The target is a two-component transcriptional regulator of the winged helix family, from Chroococcales.

Target sequence: MTTRQLFVKNNPIPLTMKEFELLKYLMSHPQKVLSREKILENVWGEGFQGESNVIEVYIRYLRIKIENEDHKRLIHTVRGVGYVLREG

Starting nanobody, numbered sequentially along the chain: QVQLQESGGGLVQAGGSLRLSCAASGTIYNVLFTGWYRQAPGKERELVAGIFSDGRIAYADSVKSRFTISRDNAKNTVYLQMNSLKPEDTAVYYCAAYIVGRSSRFYWGQGTQVTVSS

Predicted structure:
Amino acid sequence: MTTRQLFVKNNPIPLTMKEFELLKYLMSHPQKVLSREKILENVWGEGFQGESNVIEVYIRYLRIKIENEDHKRLIHTVRGVGYVLREG
Amino acid sequence: QVQLQESGGGLVQAGGSLRLSCAASGTIYNVLFTGWYRQAPGKERELVAGIFSDGRIAYADSVKSRFTISRDNAKNTVYLQMNSLKPEDTAVYYCAAYIVGRSSRFYWGQGTQVTVSS
């Protein structure tokens, strides 16, 4: 049968629905700066009337779950603009 | 180092099918995401389909129900089954992976051309 494994088994990272939708949106546009407005519209929907800092809260939730080594960020803050998912 | 190699592209008639493969080699730690992107001339690269570390799958709206992503961990290979192909699916298809490790990175394949003729 199979004699080699190059993909190491992943430990699942459980995400809530909103965390997944946020991560999915960011992964859909790698290396592209996404404005807070675009993120809000695409993840929370047009006409969202919740707390203004909801994006920052969920970015923090994602960072805790998916960023785990040596001060490296997957999700970068672009101050005054929004966020970008990029390498290094 | 991780290397991704795509295969299975080519020329196909509209309505036809193709299966893309992406073989991964090298040292692989923790794969947060693996999937397929595509880029047509003059357009931005867009996500086609992806598998996340918790098993959830994402598809672009334009391909859902027609394309299926799957993976075979024993072969370190991710597949994209593309059915009911349309001329607008013509693009270079790229395999991608985001691997979490000491230096977390996106890894990209070289791309494979898919051309759908009418």
């Amino acid at each position: 049968m199979t004699t080699r494994q190059l993909f190491v088994k992943n430990n699942p990272i459980p995400l809530t629905m909103k965390e997944f939708e946020l991560l999915k949106y960011l992964m859909s546009h790698p290396q592209k700066v996404l404005s807070r407005e675009k993120i809000l519209e695409n993840v929370w929907g047009e006409g969202f009337q919740g707390e203004s800092n909801v994006i920052e809260v969920y970015i923090r939730y994602l960072r805790i779950k998916i960023e785990n080594e040596d001060h490296k960020r997957l999700i970068h803050t672009v101050r005054g603009v929004g966020y970008v998912l990029r390498e290094g | 180092q991780v290397q991704l190699q795509e295969s299975g592209g080519g020329l196909v008639q509209a309505g036809g099918s193709l299966r893309l493969s992406c073989a991964a080699s090298g040292t692989i730690y923790n794969v947060l995401f693996t999937g397929w992107y595509r880029q047509a001339p003059g357009k931005e690269r867009e996500l086609v389909a992806g598998i996340f570390s918790d098993g959830r799958i994402a598809y672009a709206d334009s391909v859902k129900s027609r394309f299926t992503i799957s993976r075979d961990n024993a072969k370190n290979t991710v597949y994209l089954q593309m059915n009911s192909l349309k001329p607008e699916d013509t693009a270079v298809y790229y395999c991608a992976a985001y691997i979490v490790g000491r230096s977390s990175r996106f890894y990209w394949g070289q791309g494979t051309q898919v051309t759908v003729s009418s």

The structures and effects on binding described here are a computer model's presumably sensible guesses, and none has been measured.

The first trial swaps a serine in the nanobody's CDR3, S104A, and is predicted to be neutral. Neither serine nor alanine makes a lasting contact with the target, so removing the hydroxyl appears to cost nothing. The starting design remains the current lead.

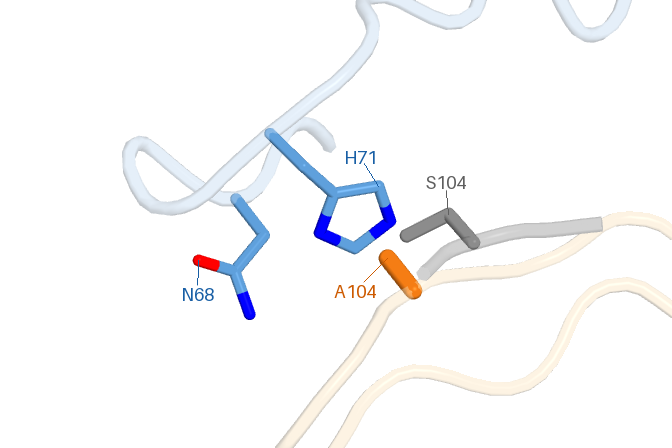
S104A near the target's Asn68 and His71, with the old side chain in gray, the new one in orange and target residues in blue. Only one of the repeated predictions is pictured each time, with dashes for its possible hydrogen bonds; the text follows the consensus of the predictions, so the two can differ.

F106I, also in CDR3, is predicted to improve binding. The phenylalanine lies against the target's Met27, Leu74, Leu85 and Glu87. Isoleucine keeps Leu74, adds Arg86 and forms a hydrogen bond to Glu87 through its own backbone. Nearby, the binder's Tyr98 reaches target Leu85 and its Val100 reaches Ile66, although its Ile28 and Asn76 stop leaning on Leu6. A smaller hydrophobic side chain may let the loop settle more closely onto this greasy patch. This variant becomes the current lead.

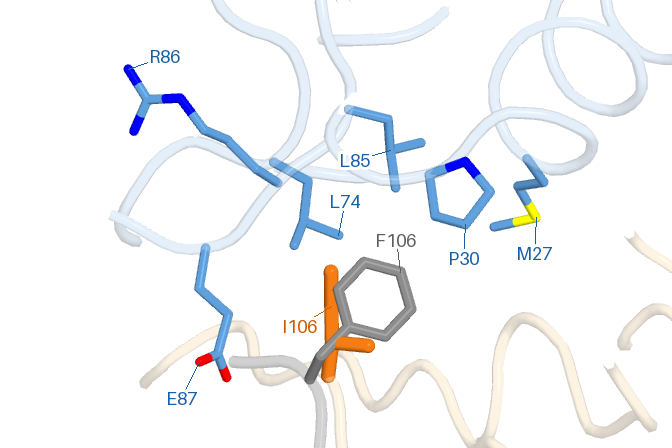
F106I with the target's Met27, Pro30, Leu74, Leu85, Arg86 and Glu87.

The CDR1 swap T34M leaves predicted binding about where it was. Threonine has no steady partner, while the longer methionine reaches the target's Phe7. That gain may be offset elsewhere, as the binder's Glu44 loses contact with target Lys32 and its Phe52 with Lys24. The swap is not kept.

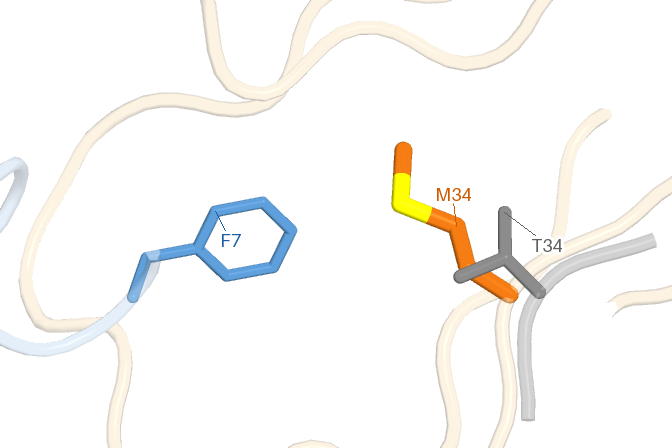
T34M beside the target's Phe7.

Pairing Y29T in CDR1 with S104P in CDR3 is predicted to be neutral. Tyr29 only grazes the target's Val8, and threonine has no regular contact at all. Ser104 rests on target Leu74 in the current lead, and proline extends that contact to Lys72. The binder's Arg102 also picks up His71 on the target, while its Phe52 slips off Lys24. With no net benefit, the current lead stands.

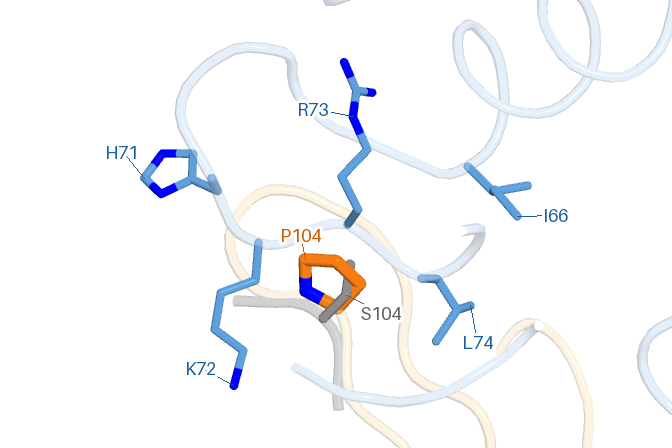
S104P with the target's Ile66, His71, Lys72, Arg73 and Leu74.

The next trial combines D54S and R56D in CDR2 with G101M and R105S in CDR3, and the calculation disfavors it. Arg56 donates a hydrogen bond to the backbone of the target's Leu15 and lies against Phe20. Aspartate stays by Phe20 but loses the bond, as expected for a side chain that normally only accepts hydrogen bonds. The other three positions touch the target lightly at most, before or after. The lost bond is a plausible cause, though four simultaneous swaps cannot prove it. None is kept.

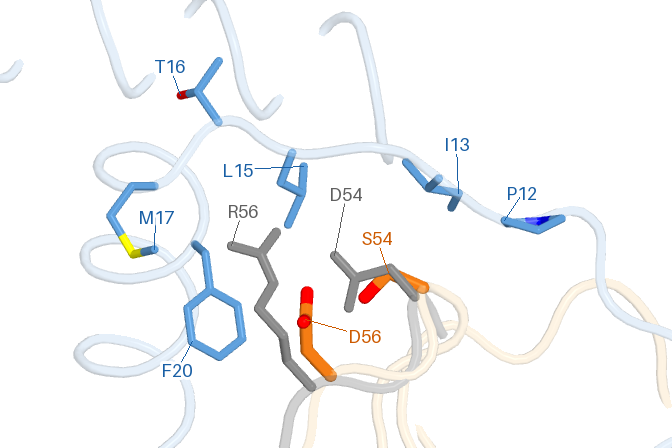
R56D and D54S with the target's Pro12, Ile13, Leu15, Thr16, Met17 and Phe20.

A58S, in CDR2, has no clear predicted effect. Alanine sits against the target's Lys24, and the more polar serine only brushes it. Meanwhile, the binder's Asn30 gains a backbone hydrogen bond with target Lys9. Either small residue seems acceptable, and alanine stays.

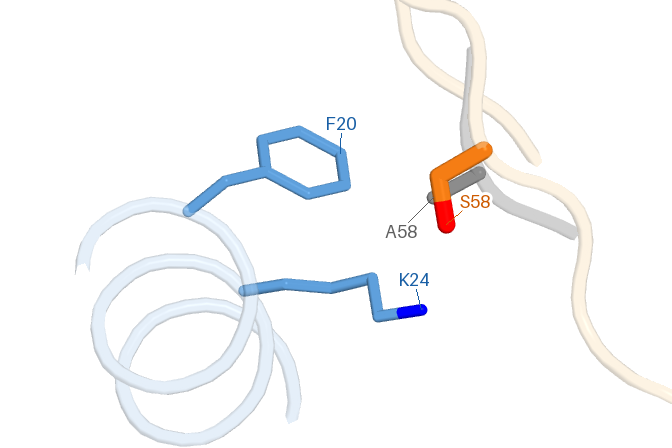
A58S near the target's Phe20 and Lys24.

Putting a charge into CDR3 with I106K is predicted to impair binding. Isoleucine's contacts with the target's Leu74 and Arg86 disappear, along with its backbone bond to Glu87. Lysine merely skims Pro30, Leu85 and Glu87, with no salt bridge to that glutamate. The binder's Glu44 and Trp108 also lose contacts, though its CDR1 gains some with target Phe7. This site seems to prefer a compact hydrophobic group, and Ile106 is retained.

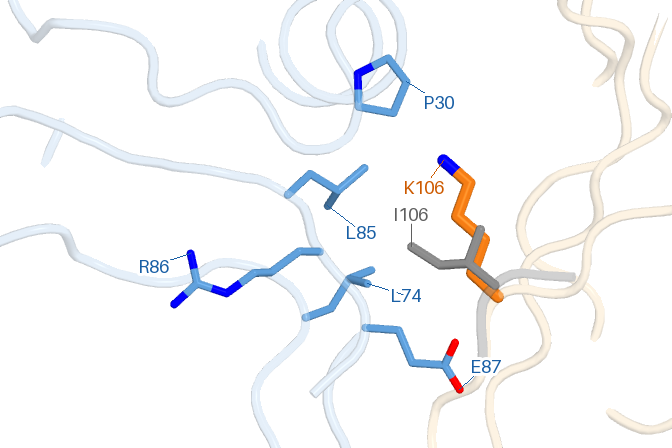
I106K with the target's Pro30, Leu74, Leu85, Arg86 and Glu87.

Y29D and L32V in CDR1, R56F in CDR2 and S104L in CDR3 are together predicted to be strongly deleterious. The model cannot place this variant reliably, so only the old contacts offer clues. Leu32 nestles among the target's Leu23, Met27 and Ile66, which a shorter valine may struggle to reach. Phenylalanine at 56 cannot supply arginine's hydrogen bond to target Leu15. Tyr29 has only a light contact with target Val8, and Ser104 rests on Leu74. No single swap can be blamed, and all are dropped.

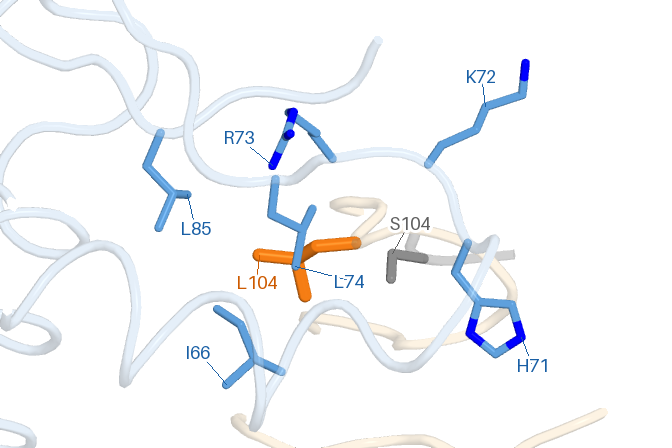
S104L, with the variant laid onto the earlier design's pose, near the target's Ile66, His71, Lys72, Arg73, Leu74 and Leu85.

For Y98F in CDR3, the prediction is essentially no change. Both rings contact the target's Met27 and Leu85, and phenylalanine adds Pro30. Elsewhere, the binder's Val31 meets target Phe7 and its Ser104 bonds to the backbone of Lys72. The ring appears to matter more than the hydroxyl here, but the current lead keeps its tyrosine.

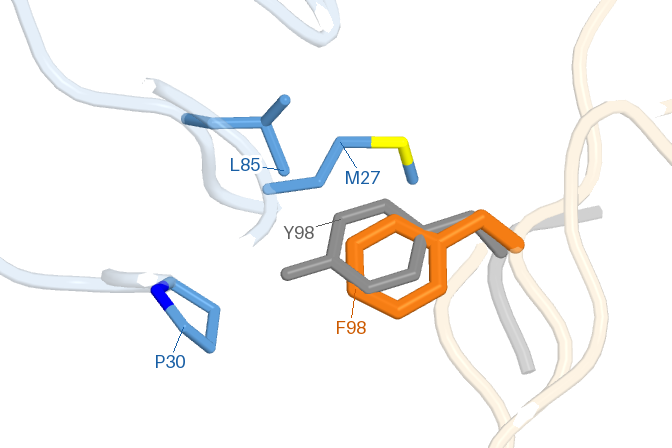
Y98F with the target's Met27, Pro30 and Leu85.

The calculation heavily disfavors a set of four swaps: N30Q and L32D in CDR1, D54W in CDR2 and G101N in CDR3. No trustworthy binding arrangement emerges. Aspartate at 32 would put a charge among the target's hydrophobic Leu23, Met27 and Ile66, and tryptophan at 54 would add bulk where aspartate just grazes Pro12, Ile13 and Leu15. The contact between binder Asn30 and target Asn10 could also suffer, while Gly101 has no steady contact to lose. These remain suspicions, and the set is discarded.

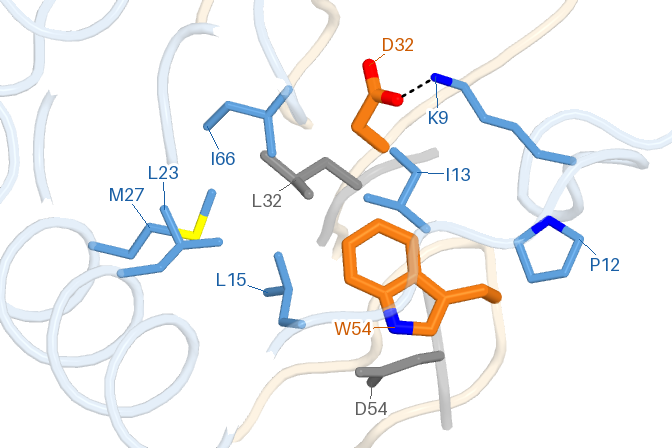
D54W and L32D with the target's Lys9, Pro12, Ile13, Leu15, Leu23, Met27 and Ile66.

On its own, L32Y is predicted to be deleterious. Tyrosine keeps the target's Leu23 but trades Met27 and Ile66 for Ile13 and Leu15. Its new neighbors are still hydrophobic, so the trouble may be shape, with a long, flat ring fitting less well than a branched leucine. Leu32 stays in CDR1.

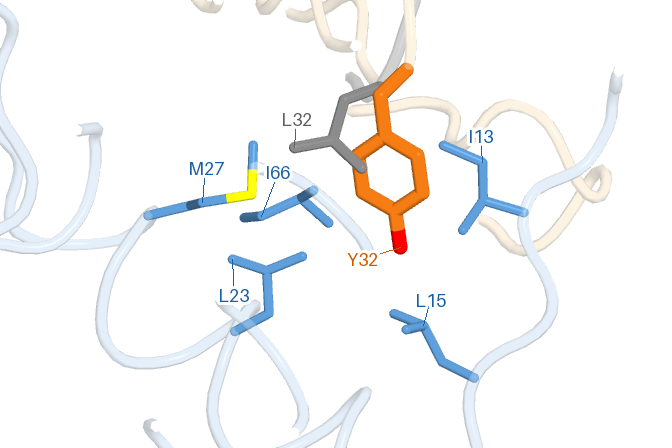
L32Y among the target's Ile13, Leu15, Leu23, Met27 and Ile66.

Another trial brings together N30Y and F33R in CDR1, R56L in CDR2 and G101E in CDR3, and is predicted to impair binding severely. The model finds no dependable placement for it. Phe33 normally covers the target's Met27, an unpromising home for a charged arginine, and leucine at 56 cannot hydrogen-bond to target Leu15 through its side chain. Asn30, which touches target Asn10, also gives way to a much larger residue. The individual effects cannot be separated, and the current lead is unchanged.

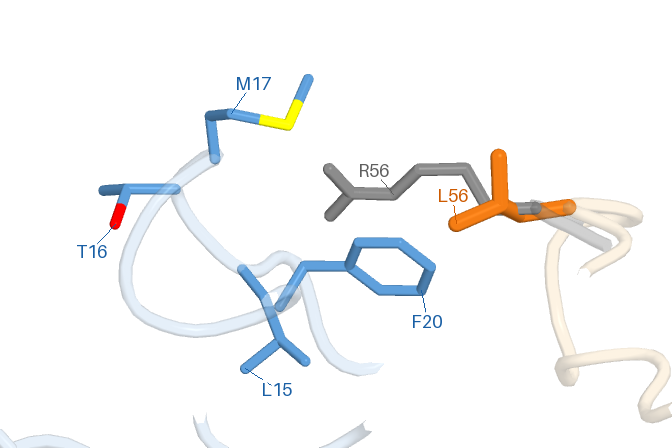
R56L, with the variant laid onto the earlier design's pose, near the target's Leu15, Thr16, Met17 and Phe20.

V31I and T34M in CDR1, made with G101R and S104P in CDR3, are predicted to be beneficial. Positions 31 and 101 had no steady partners. Now the backbone of Ile31 bonds to the target's Asn10, and Arg101 makes backbone-to-backbone hydrogen bonds with Ile66 and Asn68. Pro104 again adds target Lys72 to Leu74, while Met34 has no lasting contact. The binder's Leu32 lets go of target Ile66, and its Phe52 of Lys24.

T34M and S104P both appeared in neutral trials, which points toward the other two swaps without isolating either. Since the new bonds use the binder's backbone, the gain may come from how the loops sit. All four swaps enter the current lead.

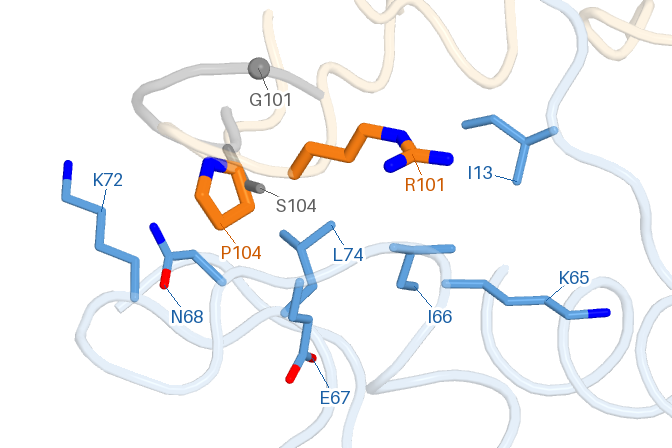
S104P and G101R with the target's Ile13, Lys65, Ile66, Glu67, Asn68, Lys72 and Leu74.

Combining D54S in CDR2 with Y98F in CDR3 is disfavored by the calculation. Phe98 keeps tyrosine's contacts with the target's Met27 and Leu85. Asp54 lightly touches target Pro12 and Ile13, and serine only Pro12. More tellingly, the binder's Arg56 loses its bond to target Leu15. Y98F alone was neutral on an earlier lead, so suspicion falls on D54S: the aspartate may help hold Arg56 in position. Neither swap is kept.

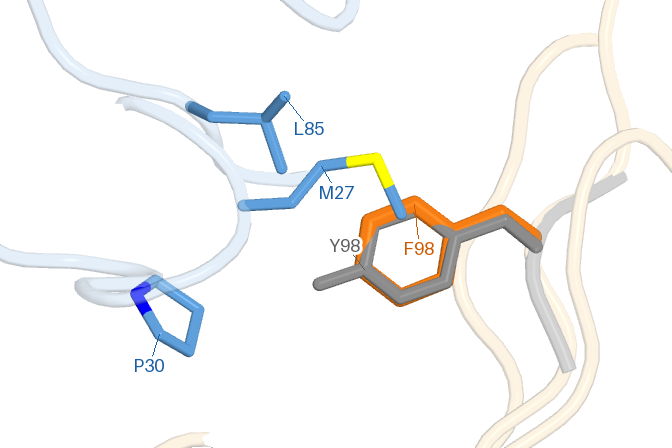
Y98F beside the target's Met27, Pro30 and Leu85.

G26P, in CDR1, is predicted to be neutral. Glycine brushes the target's Leu6, whereas proline rests against Thr3. The loop seems to tolerate a stiffer backbone here without profiting from it, and glycine stays.

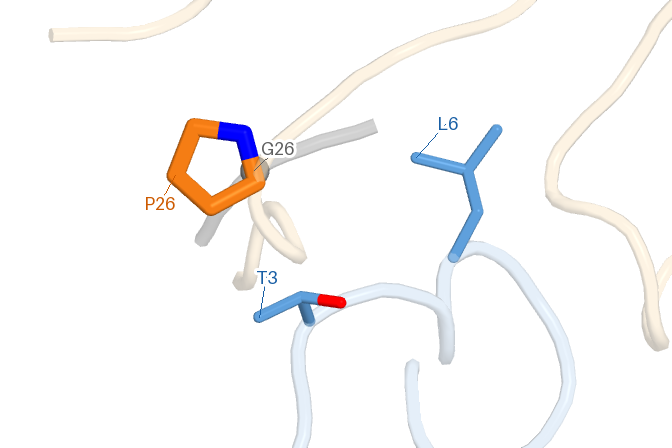
G26P near the target's Thr3 and Leu6.

A large predicted loss of binding follows from G26Y in CDR1 together with Y98L, P104V and R105Y in CDR3. Tyr26 finds no steady partner. Leu98 holds the target's Met27 but not Leu85, Val104 exchanges Lys72 for Ile66, and Tyr105 forfeits arginine's salt bridge with target Glu87. The binder's Ile31 also loses its bond to target Asn10, and its Val100 and Arg101 lose their hold on Ile66. The damage is spread across both loops and cannot be assigned to one swap. The current lead stands.

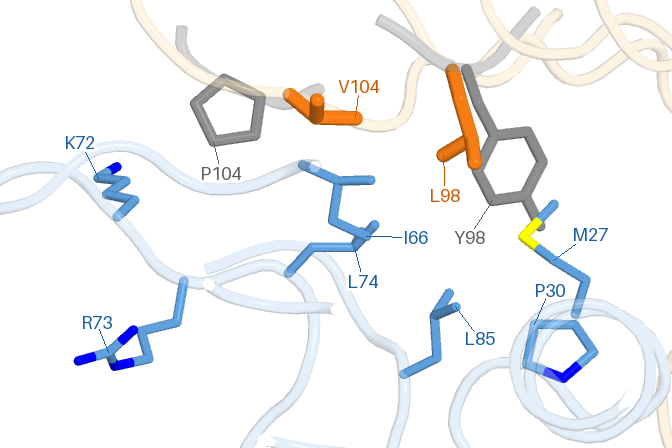
P104V and Y98L with the target's Met27, Pro30, Ile66, Lys72, Arg73, Leu74 and Leu85.

The neighboring CDR1 swaps I28L and Y29T are favored by the calculation. Locally, contact shrinks. Ile28 lay against the target's Phe7 and shared a backbone bond with Val8, which Tyr29 also touched. Now Leu28 only grazes target Asn10, and Thr29 grazes Lys9 and Asn10. The gains lie elsewhere: the binder's Ser53 pairs backbone to backbone with target Leu6 and contacts Pro12, and its framework Arg71 bonds to the backbone of Arg4. The target's N-terminal loop may be shifting into a better position along the nanobody. Both swaps join the current lead.

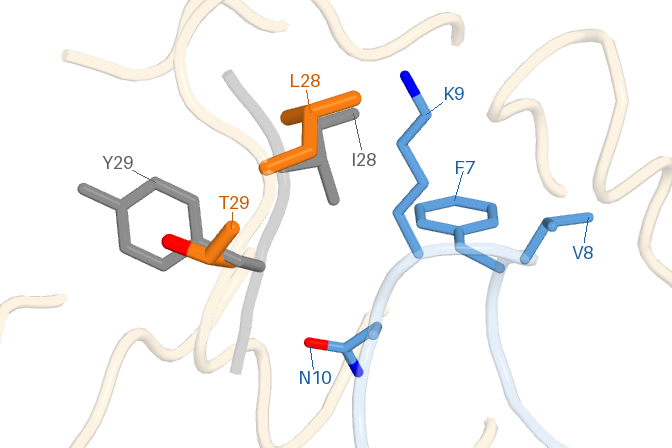
I28L and Y29T with the target's Phe7, Val8, Lys9 and Asn10.

D54Y, in CDR2, is predicted to be highly deleterious. Aspartate makes only glancing contacts with the target's Arg4 and the stretch from Pro12 to Leu15, and tyrosine's contacts with Ile13, Leu15 and Phe20 are just as light. However, the binder's Ser53 loses both target Leu6 and Pro12, and its Leu32 loses Leu23. The bulky ring probably disturbs its neighbors' fit, which a new contact between binder Pro104 and target Arg73 does not make up for. Asp54 stays.

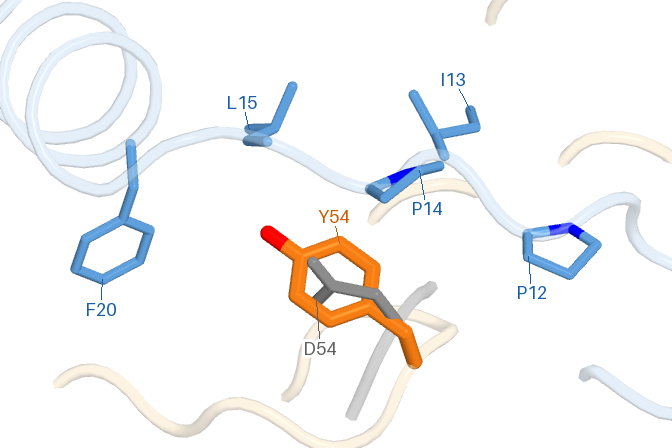
D54Y with the target's Pro12, Ile13, Pro14, Leu15 and Phe20.

The best design overall carries I28L, Y29T, V31I, T34M, G101R, S104P and F106I. It has a confidently modelled interface and is predicted to bind far better than the starting nanobody.

Final sequence: QVQLQESGGGLVQAGGSLRLSCAASGTLTNILFMGWYRQAPGKERELVAGIFSDGRIAYADSVKSRFTISRDNAKNTVYLQMNSLKPEDTAVYYCAAYIVRRSPRIYWGQGTQVTVSS

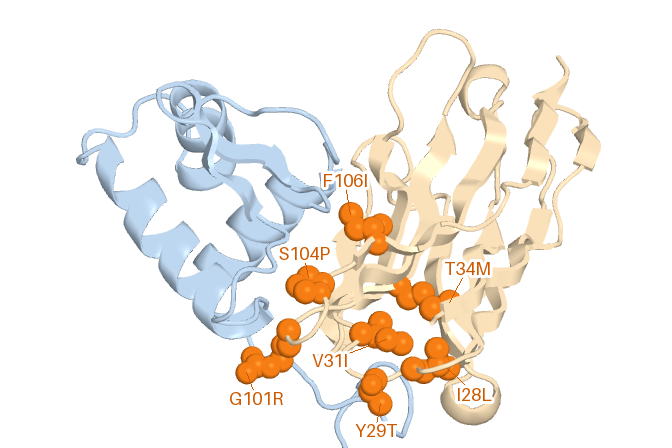
The final complex, with the target in pale blue, the binder in pale orange and the side chains that differ from the start as orange spheres.

For this target, the predictions favor a hydrophobic core of well-matched shapes. The binder's Leu32 meets target Ile13 and Leu23, while the aromatic rings at binder positions 33, 52 and 98 gather around target Met27. At 98, tyrosine and phenylalanine both serve. At 106, against target Leu74, isoleucine is preferred to phenylalanine or lysine.

Around that core, they favor hydrogen bonds, many involving the target's backbone. The binder's Arg56 bonds to target Leu15, Tyr37 to Met27, Ile31 to Asn10, and Arg101 to Lys65, Ile66 and Asn68. Ser53 and the framework's Arg71 and Asn73 hold the target's N-terminal loop, whose Phe7 lies against binder Ile31 and Met34. Salt bridges join binder Glu44 to target Lys32 and binder Arg105 to target Glu87. Several of these positions were never varied alone, so their individual weight is uncertain.

The calculations argue against tyrosine at binder positions 32 or 54 and against lysine at 106. Less directly, they also argue against charges at 32 or 33 and against replacing Arg56 or Asp54. The aspartate hardly touches the target, yet every variant lacking it is predicted to bind less well.